# Editing a nanobody against a bacterial antibiotic biosynthesis monooxygenase

The target is a bacterial antibiotic biosynthesis monooxygenase.

Target sequence: MYGLIGKMRATRGQRDAMMDVLLASTGAMPGCLSYIIATDPADADAIWVTEVWTDQASHKASLQLPEVQAAIAKARPIIAGFEFQVETHPVGGFGLPAPEKGS

Starting nanobody, numbered sequentially along the chain: QVQLVETGGGLVQPGGSLRLSCTASGFPQNSIGMNWVRQAPGKGLEWLSSIFPFFGYTTYADSVKGRFTISRDNAKNTLYLQMNSLQPDDTAVYFCAREVRSDDGDSRYYWGQGTQVTVSS

The two are predicted to dock like this:
Amino acid sequence: MYGLIGKMRATRGQRDAMMDVLLASTGAMPGCLSYIIATDPADADAIWVTEVWTDQASHKASLQLPEVQAAIAKARPIIAGFEFQVETHPVGGFGLPAPEKGS
Amino acid sequence: QVQLVETGGGLVQPGGSLRLSCTASGFPQNSIGMNWVRQAPGKGLEWLSSIFPFFGYTTYADSVKGRFTISRDNAKNTLYLQMNSLQPDDTAVYFCAREVRSDDGDSRYYWGQGTQVTVSS
Repeated sequence: MYGLIGKMRATRGQRDAMMDVLLASTGAMPGCLSYIIATDPADADAIWVTEVWTDQASHKASLQLPEVQAAIAKARPIIAGFEFQVETHPVGGFGLPAPEKGS
Repeated sequence: QVQLVETGGGLVQPGGSLRLSCTASGFPQNSIGMNWVRQAPGKGLEWLSSIFPFFGYTTYADSVKGRFTISRDNAKNTLYLQMNSLQPDDTAVYFCAREVRSDDGDSRYYWGQGTQVTVSS
């Protein structure tokens, strides 16, 4: 599994609009296992995004989906920054598929 | 202080290839992306490509899609533009630019000095 954790900032007063744009794009994305959008309790303009994918290729393919590209185009004018970005290799957890033995 | 330095320009024949590099230093925390932009003689600025730091999302102008590839090496803090199938109309000064956006939505661009690309037979 392939994981991403990121923090982004909206321009002043635009965090709810940015969340709406991102939430509208969480429809059927092949290979997406989890896609969580959260507010930052310490920063009124900040959003955290936590993603889990079957593999990195599925995440890369999602960036070519027309609805994902449209969401990024709508979000770009109201993004004020990207403060944190990490890749992870999820091994499982509640709400995720169990890892297959020997994979 | 933010500083951007472009290299890799030069003279190339039609159909040729070049790889431009942009080394950046002095980053603002609120940077939203890295860009390639060009200016042909006597013309305005033309945006070519962007790469966002968040998950490596890339976009291209229709005029260069399929021929140009933007990439980034975070370890070297270097942005690249691979240019293939170059034509005389690609002759321009090529700039890398870093976009920084204020909380009010105003953008500020930090530019390099540019590198000349000349495509001529």

All structures and outcomes here are computed predictions, untested by experiment.

## Candidate 1: F54Y

The binder's Phe54, in CDR2, rests against target Gly6, Met8 and Phe82, and its backbone hydrogen-bonds to Gln85. With tyrosine here the score is about level, so the starting design remains the current lead. Tyr54 keeps those contacts, leans on target Gln85 and adds hydrogen bonds to Glu51 and the Val49 backbone. These may only repay the cost of burying a hydroxyl.

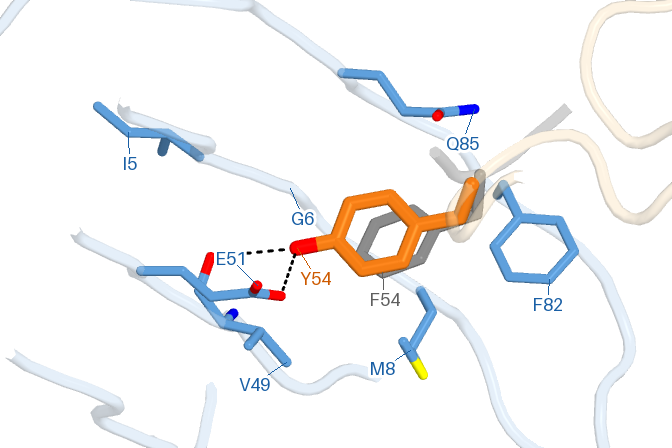
F54Y, with the old side chain gray, the new one orange, and target residues including Val49, Glu51 and Phe82 blue. The close-ups each come from a single predicted structure, whose polar contacts are dashed; the text counts only contacts that most of the models share.

## Candidate 2: Q29K

In CDR1, Gln29 only grazes target Phe82. The lysine version is superior by the score and becomes the current lead. Lys29 brushes target Phe82 and Glu83, while binder Phe55 gains target Ile72 and binder Arg101 loses Ala80. Attraction to Glu83 may help, though such light contacts do not clearly explain the gain.

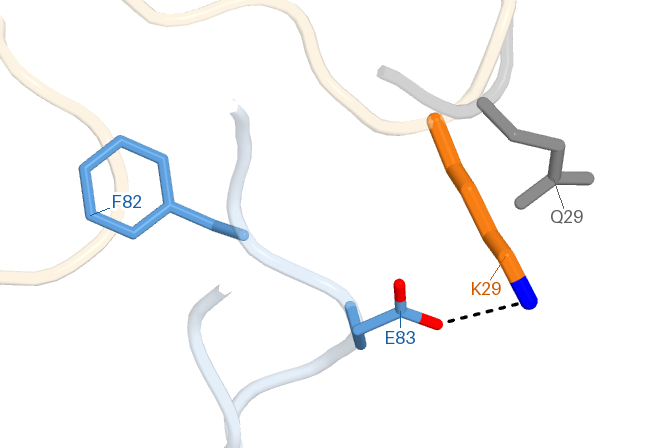
Q29K beside target Phe82 and Glu83.

## Candidate 3: G56I and D104Y

Gly56 in CDR2 scarcely reaches target Leu63, and Asp104 in CDR3 forms a salt bridge with target Arg12. The pair proves superior by the score, and both edits are carried forward. Ile56 lies against target Leu4, His59 and Gln85, while Tyr104 rests on Arg12 and hydrogen-bonds to it. Binder Phe55, Tyr57 and Arg101 also gain contacts. Burying more surface is a plausible benefit, but neither edit can be credited alone.

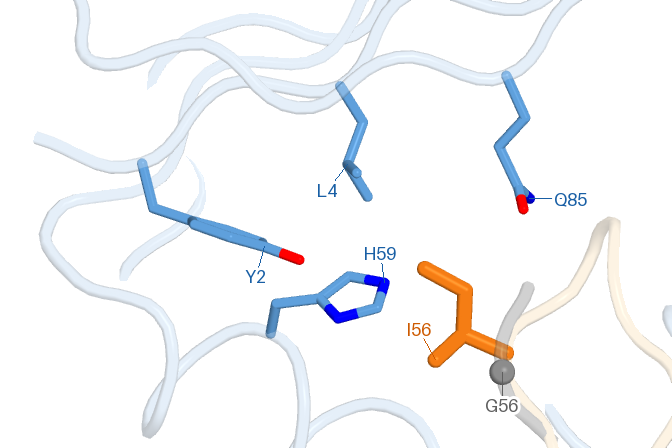
G56I with target Tyr2, Leu4, His59 and Gln85.

## Candidate 4: F52Y and P53T

In CDR2, Phe52 leans on target Arg76, while Pro53 touches Phe82 and hydrogen-bonds through its backbone to Gln85. This candidate is far inferior to the current lead by the score and is dropped. It cannot be placed reliably on the target. Losing proline's rigidity might loosen the loop, but the added hydroxyl at position 52 could also be responsible.

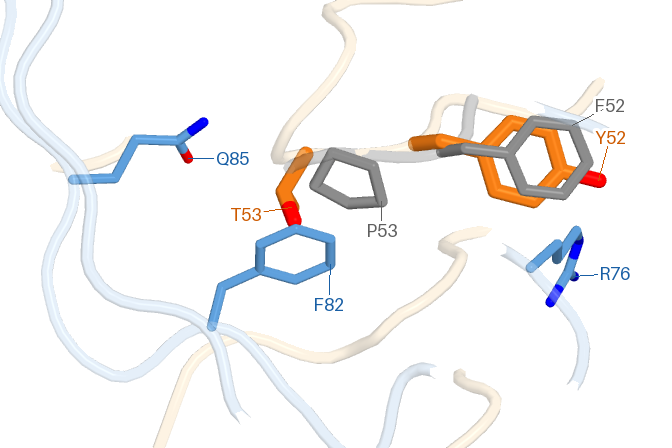
F52Y and P53T with target Arg76, Phe82 and Gln85.

## Candidate 5: R101M

Arg101 in CDR3 hydrogen-bonds to the backbone of target Arg76, Pro77 and Ile79, and lies against Pro77 and Ala80. By the score, methionine is far inferior, so arginine stays. No dependable arrangement of the complex emerges. Methionine's side chain cannot donate hydrogen bonds, which suggests that arginine's hold on this target backbone is an anchor.

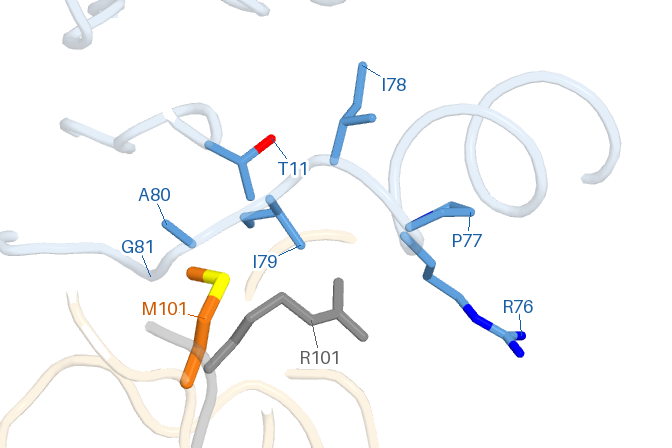
R101M overlaid on the earlier design's pose, near target Arg76, Pro77 and Ile79.

## Candidate 6: I32Y

Ile32 in CDR1 makes glancing contact with target Ile79, Ala80 and Gly81. The edit is rejected as far inferior by the score. Tyr32 touches target Ile79 and hydrogen-bonds to the Arg76 backbone, but its neighbours rearrange. Binder Asn30 loses its hold on target Phe82, binder Ser31 bonds there instead, and binder Lys29 approaches the like-charged target Arg9. The larger ring probably forces CDR1 into a poorer fit.

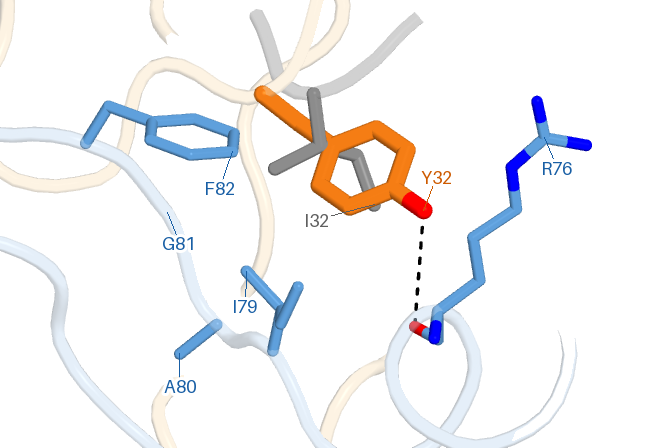
I32Y among target Arg76, Ile79, Ala80 and Phe82.

## Candidate 7: I32E and F54L

Binder Ile32 skims the target from Ile79 to Gly81, while binder Phe54 contacts Gly6, Met8, Ile79, Phe82 and Gln85. Together these edits are far inferior by the score, and neither is kept. The binder's placement becomes uncertain. A charge beside nonpolar residues and the loss of an aromatic ring could each be costly, but their effects cannot be separated here.

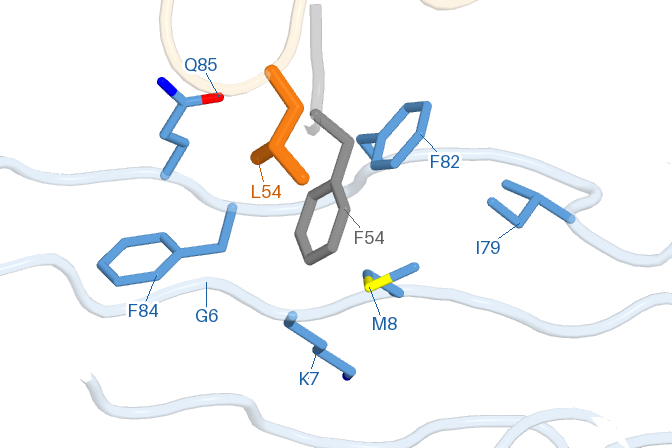
F54L with target Gly6, Met8, Ile79 and Phe82.

## Candidate 8: Y57W

Tyr57 in CDR2 spans target Leu63, Gln69 and Ile72. Tryptophan comes out inferior by the score, and the current lead stands. Trp57 retains only Ile72, and binder Phe55 loses target Ala75. The bulkier ring seems to match this helical surface less well.

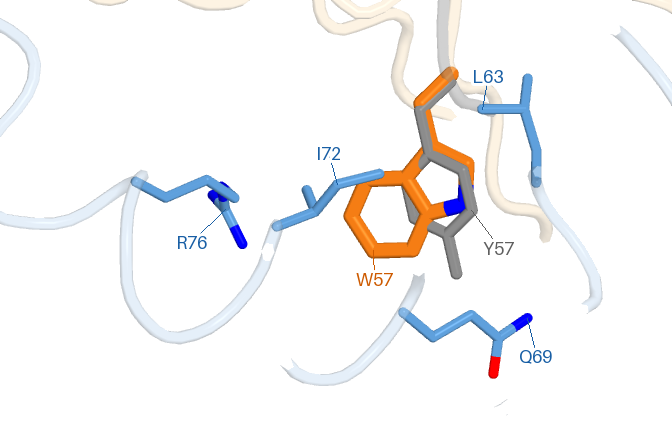
Y57W beside target Leu63, Gln69 and Ile72.

## Candidate 9: F52L

The ring of binder Phe52 sits against target Arg76. Leucine is superior by the score and joins the current lead. Leu52 still touches Arg76, which regains the salt bridge it had with binder Glu99 in the starting design. Binder Lys29 now hydrogen-bonds to the target Ala80 backbone and binder Phe54 reaches Val49, although binder Phe55 loses Ile79. A smaller side chain may let the surrounding loops settle better.

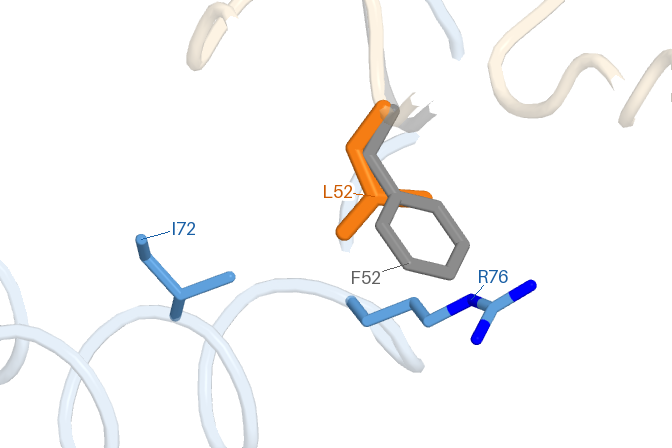
F52L near target Ile72 and Arg76.

## Candidate 10: F54W

Binder Phe54 now nestles among target Gly6, Met8, Val49 and Phe82, with its backbone bonded to Gln85. The score marks tryptophan as far inferior, and phenylalanine remains. Trp54 has the same partners, but binder Lys29, Phe55 and Ile56 lose target Ala80, Ala75 and His59, respectively. Making room for the double ring probably displaces other parts of the interface.

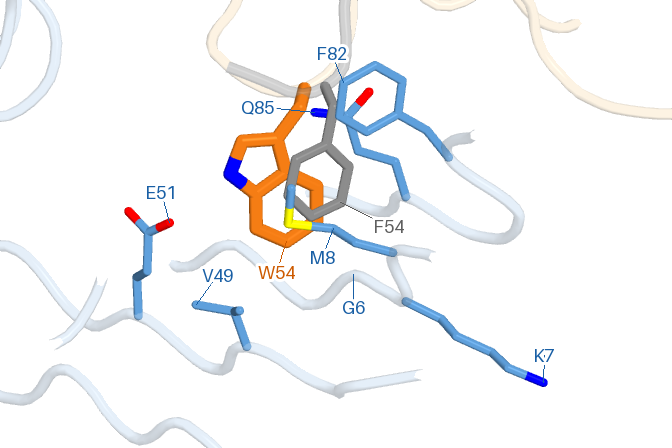
F54W among target Gly6, Met8, Val49 and Phe82.

## Candidate 11: I32R and I56L

Binder Ile32 touches target Ile79, and binder Ile56 touches Leu4 and His59. This combination is far inferior by the score and is set aside. There is no trustworthy complex to inspect. Arginine may crowd CDR1, as tyrosine appears to, but the altered branching at position 56 could contribute too.

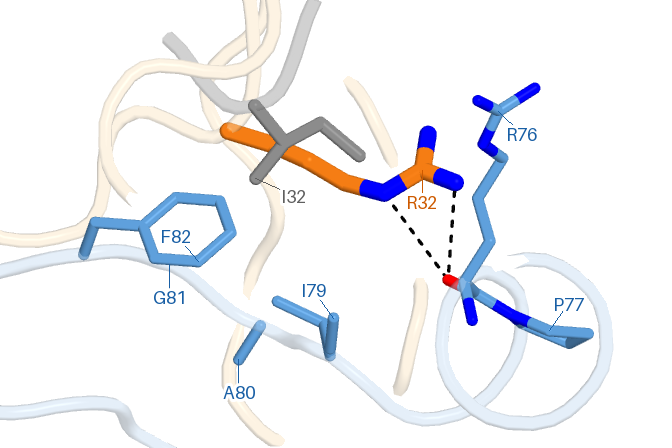
I32R with target Arg76, Ile79 and Ala80.

## Candidate 12: N30F and F55Y

Asn30 in CDR1 rests on target Phe82 and hydrogen-bonds to the backbone of Phe82 and Glu83. Phe55 in CDR2 contacts target Ile72 and Ala75. Far inferior by the score, the pair is discarded. Phe30 meets target Arg9 and Glu83 without those hydrogen bonds, Tyr55 moves to target Glu51 and bonds with Tyr35, and binder Ile56 loses Leu4 and His59. Either edit could account for the decline.

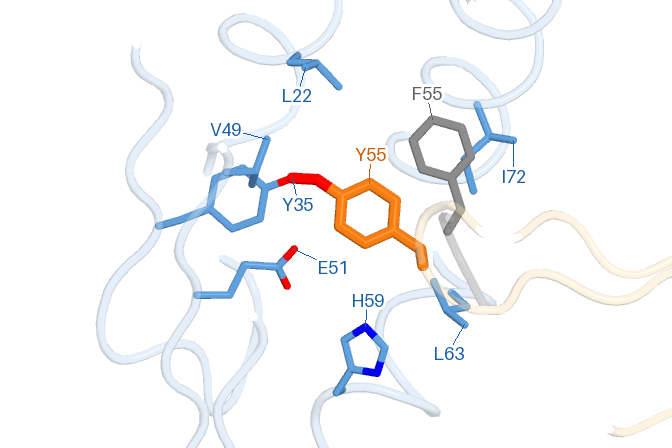
F55Y with target Tyr35, Glu51 and Ile72.

## Candidate 13: D103Y

Asp103 in CDR3 forms a salt bridge with target Arg9 and a backbone-to-backbone hydrogen bond with Arg12. Tyrosine here is far inferior by the score, so aspartate is retained. Tyr103 keeps the backbone bond, touches target Thr11, Arg12 and Asp45, and hydrogen-bonds to Asp45. However, the salt bridge disappears, as does the hydrogen bond from binder Tyr104 to Arg12. The new contacts apparently cannot make up for these losses.

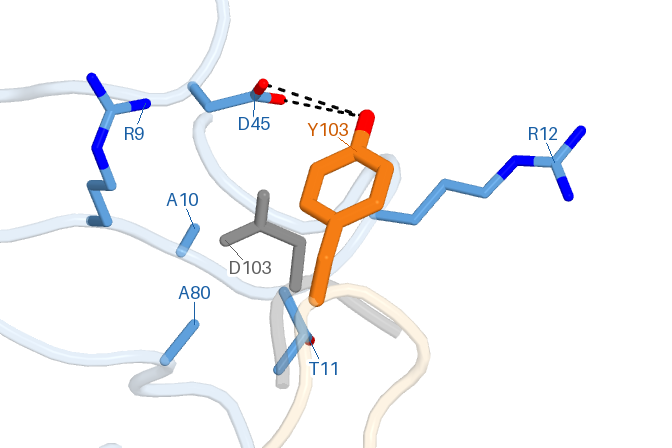
D103Y among target Arg9, Thr11, Arg12 and Asp45.

## Candidate 14: K29W

Binder Lys29 hydrogen-bonds to the backbone of target Ala80. Replacing it gives a design far inferior by the score, and lysine stays. The position of the binder is unresolved, so contacts offer no explanation. A bulky, rigid ring may not suit a site that accepts flexible, polar side chains.

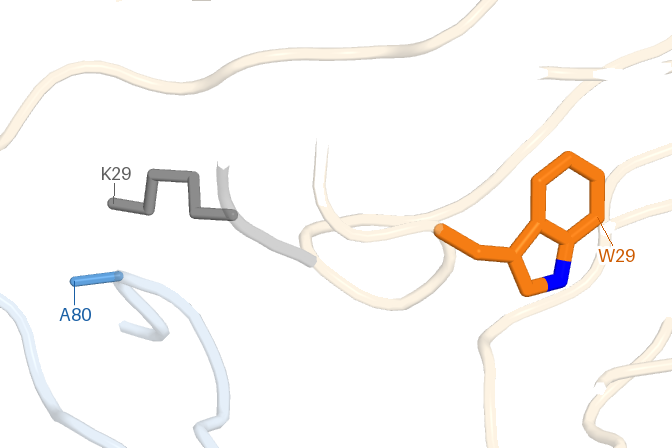
K29W superimposed on the earlier design's pose, beside target Ala80.

## Candidate 15: F54L

This time leucine alone replaces binder Phe54, which contacts target Gly6, Met8, Val49, Phe82 and Gln85. The result is inferior by the score and is not adopted. Leu54 leaves those strand residues for target Ala75 and Ile79, while binder Phe55 shifts toward Leu22 and Ala71. Leucine probably lacks the flat surface that seats CDR2 against the strands.

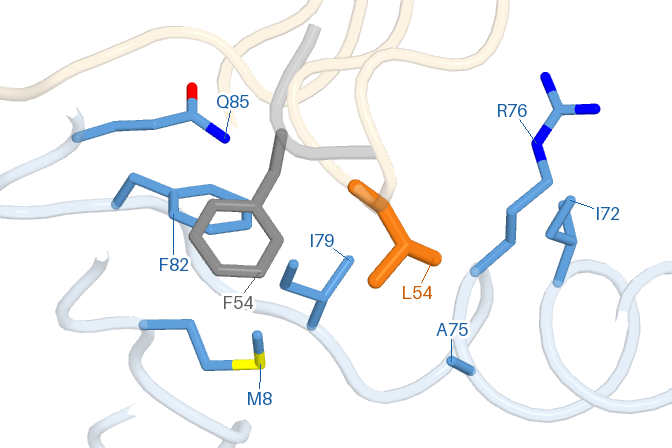
F54L with target Met8, Ala75, Ile79 and Phe82.

## Candidate 16: F55V

Binder Phe55 lies against Ile72 and Ala75 on a target helix. By the score, valine is far inferior, leaving the current lead unchanged. Val55 only brushes target His59, Leu63 and Gln85, and binder Ile56 loses His59. Valine is hydrophobic but seems too short to fill the ring's place.

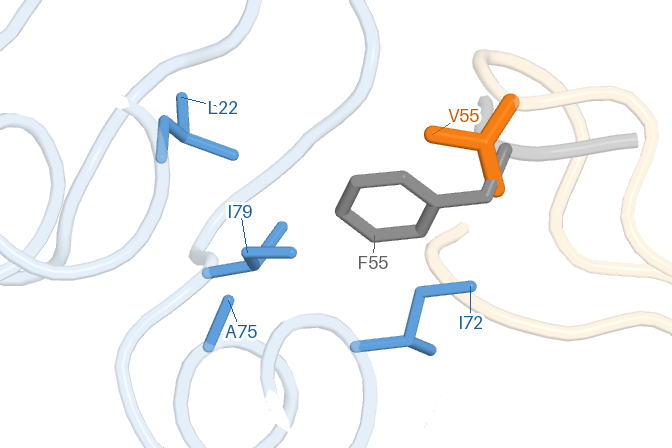
F55V near target Leu22, Ile72, Ala75 and Ile79.

## What the predictions favor

The best design is candidate 9, carrying Q29K, F52L, G56I and D104Y. It is far superior to the starting design by the score, and its interface is predicted with moderate confidence.

Final sequence: QVQLVETGGGLVQPGGSLRLSCTASGFPKNSIGMNWVRQAPGKGLEWLSSILPFFIYTTYADSVKGRFTISRDNAKNTLYLQMNSLQPDDTAVYFCAREVRSDYGDSRYYWGQGTQVTVSS

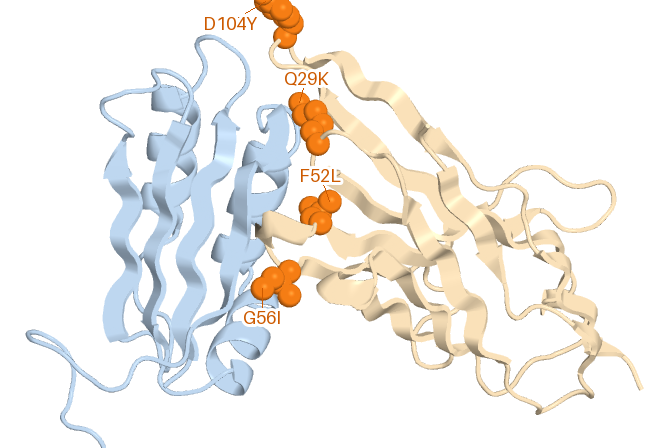
The final complex, with the target pale blue, the binder pale orange and the side chains that differ from the start as orange spheres.

The predictions favor a hydrophobic CDR2 with closely fitted side chains. Binder position 54 suits a single aromatic ring against target Gly6, Met8, Val49 and Phe82: tyrosine is tolerated, leucine is inferior and tryptophan far inferior. Binder Phe55 and Tyr57 cover the helical surface around target Ile72, and leucine is preferred to phenylalanine at position 52, beside target Arg76. Binder Pro53 and Ile56 add nonpolar contact, though neither is varied alone.

Around this core, the predictions favor specific polar partners. In CDR3, Arg101 donates hydrogen bonds to the target backbone, Glu99 and Asp103 pair with target Arg76 and Arg9, and Tyr104 lies on Arg12. In CDR1, Lys29 and Asn30 bond to the target backbone, while the compact Ile32 meets target Ile79. Among these, single edits support Lys29, Ile32, Arg101 and Asp103.

The predictions argue against tryptophan at binder positions 29, 54 and 57, tyrosine at 32, shrinking Phe55 to valine, and giving up the polar interactions of Arg101 or Asp103. They favor a side chain that fits its site while leaving its neighbours' contacts intact.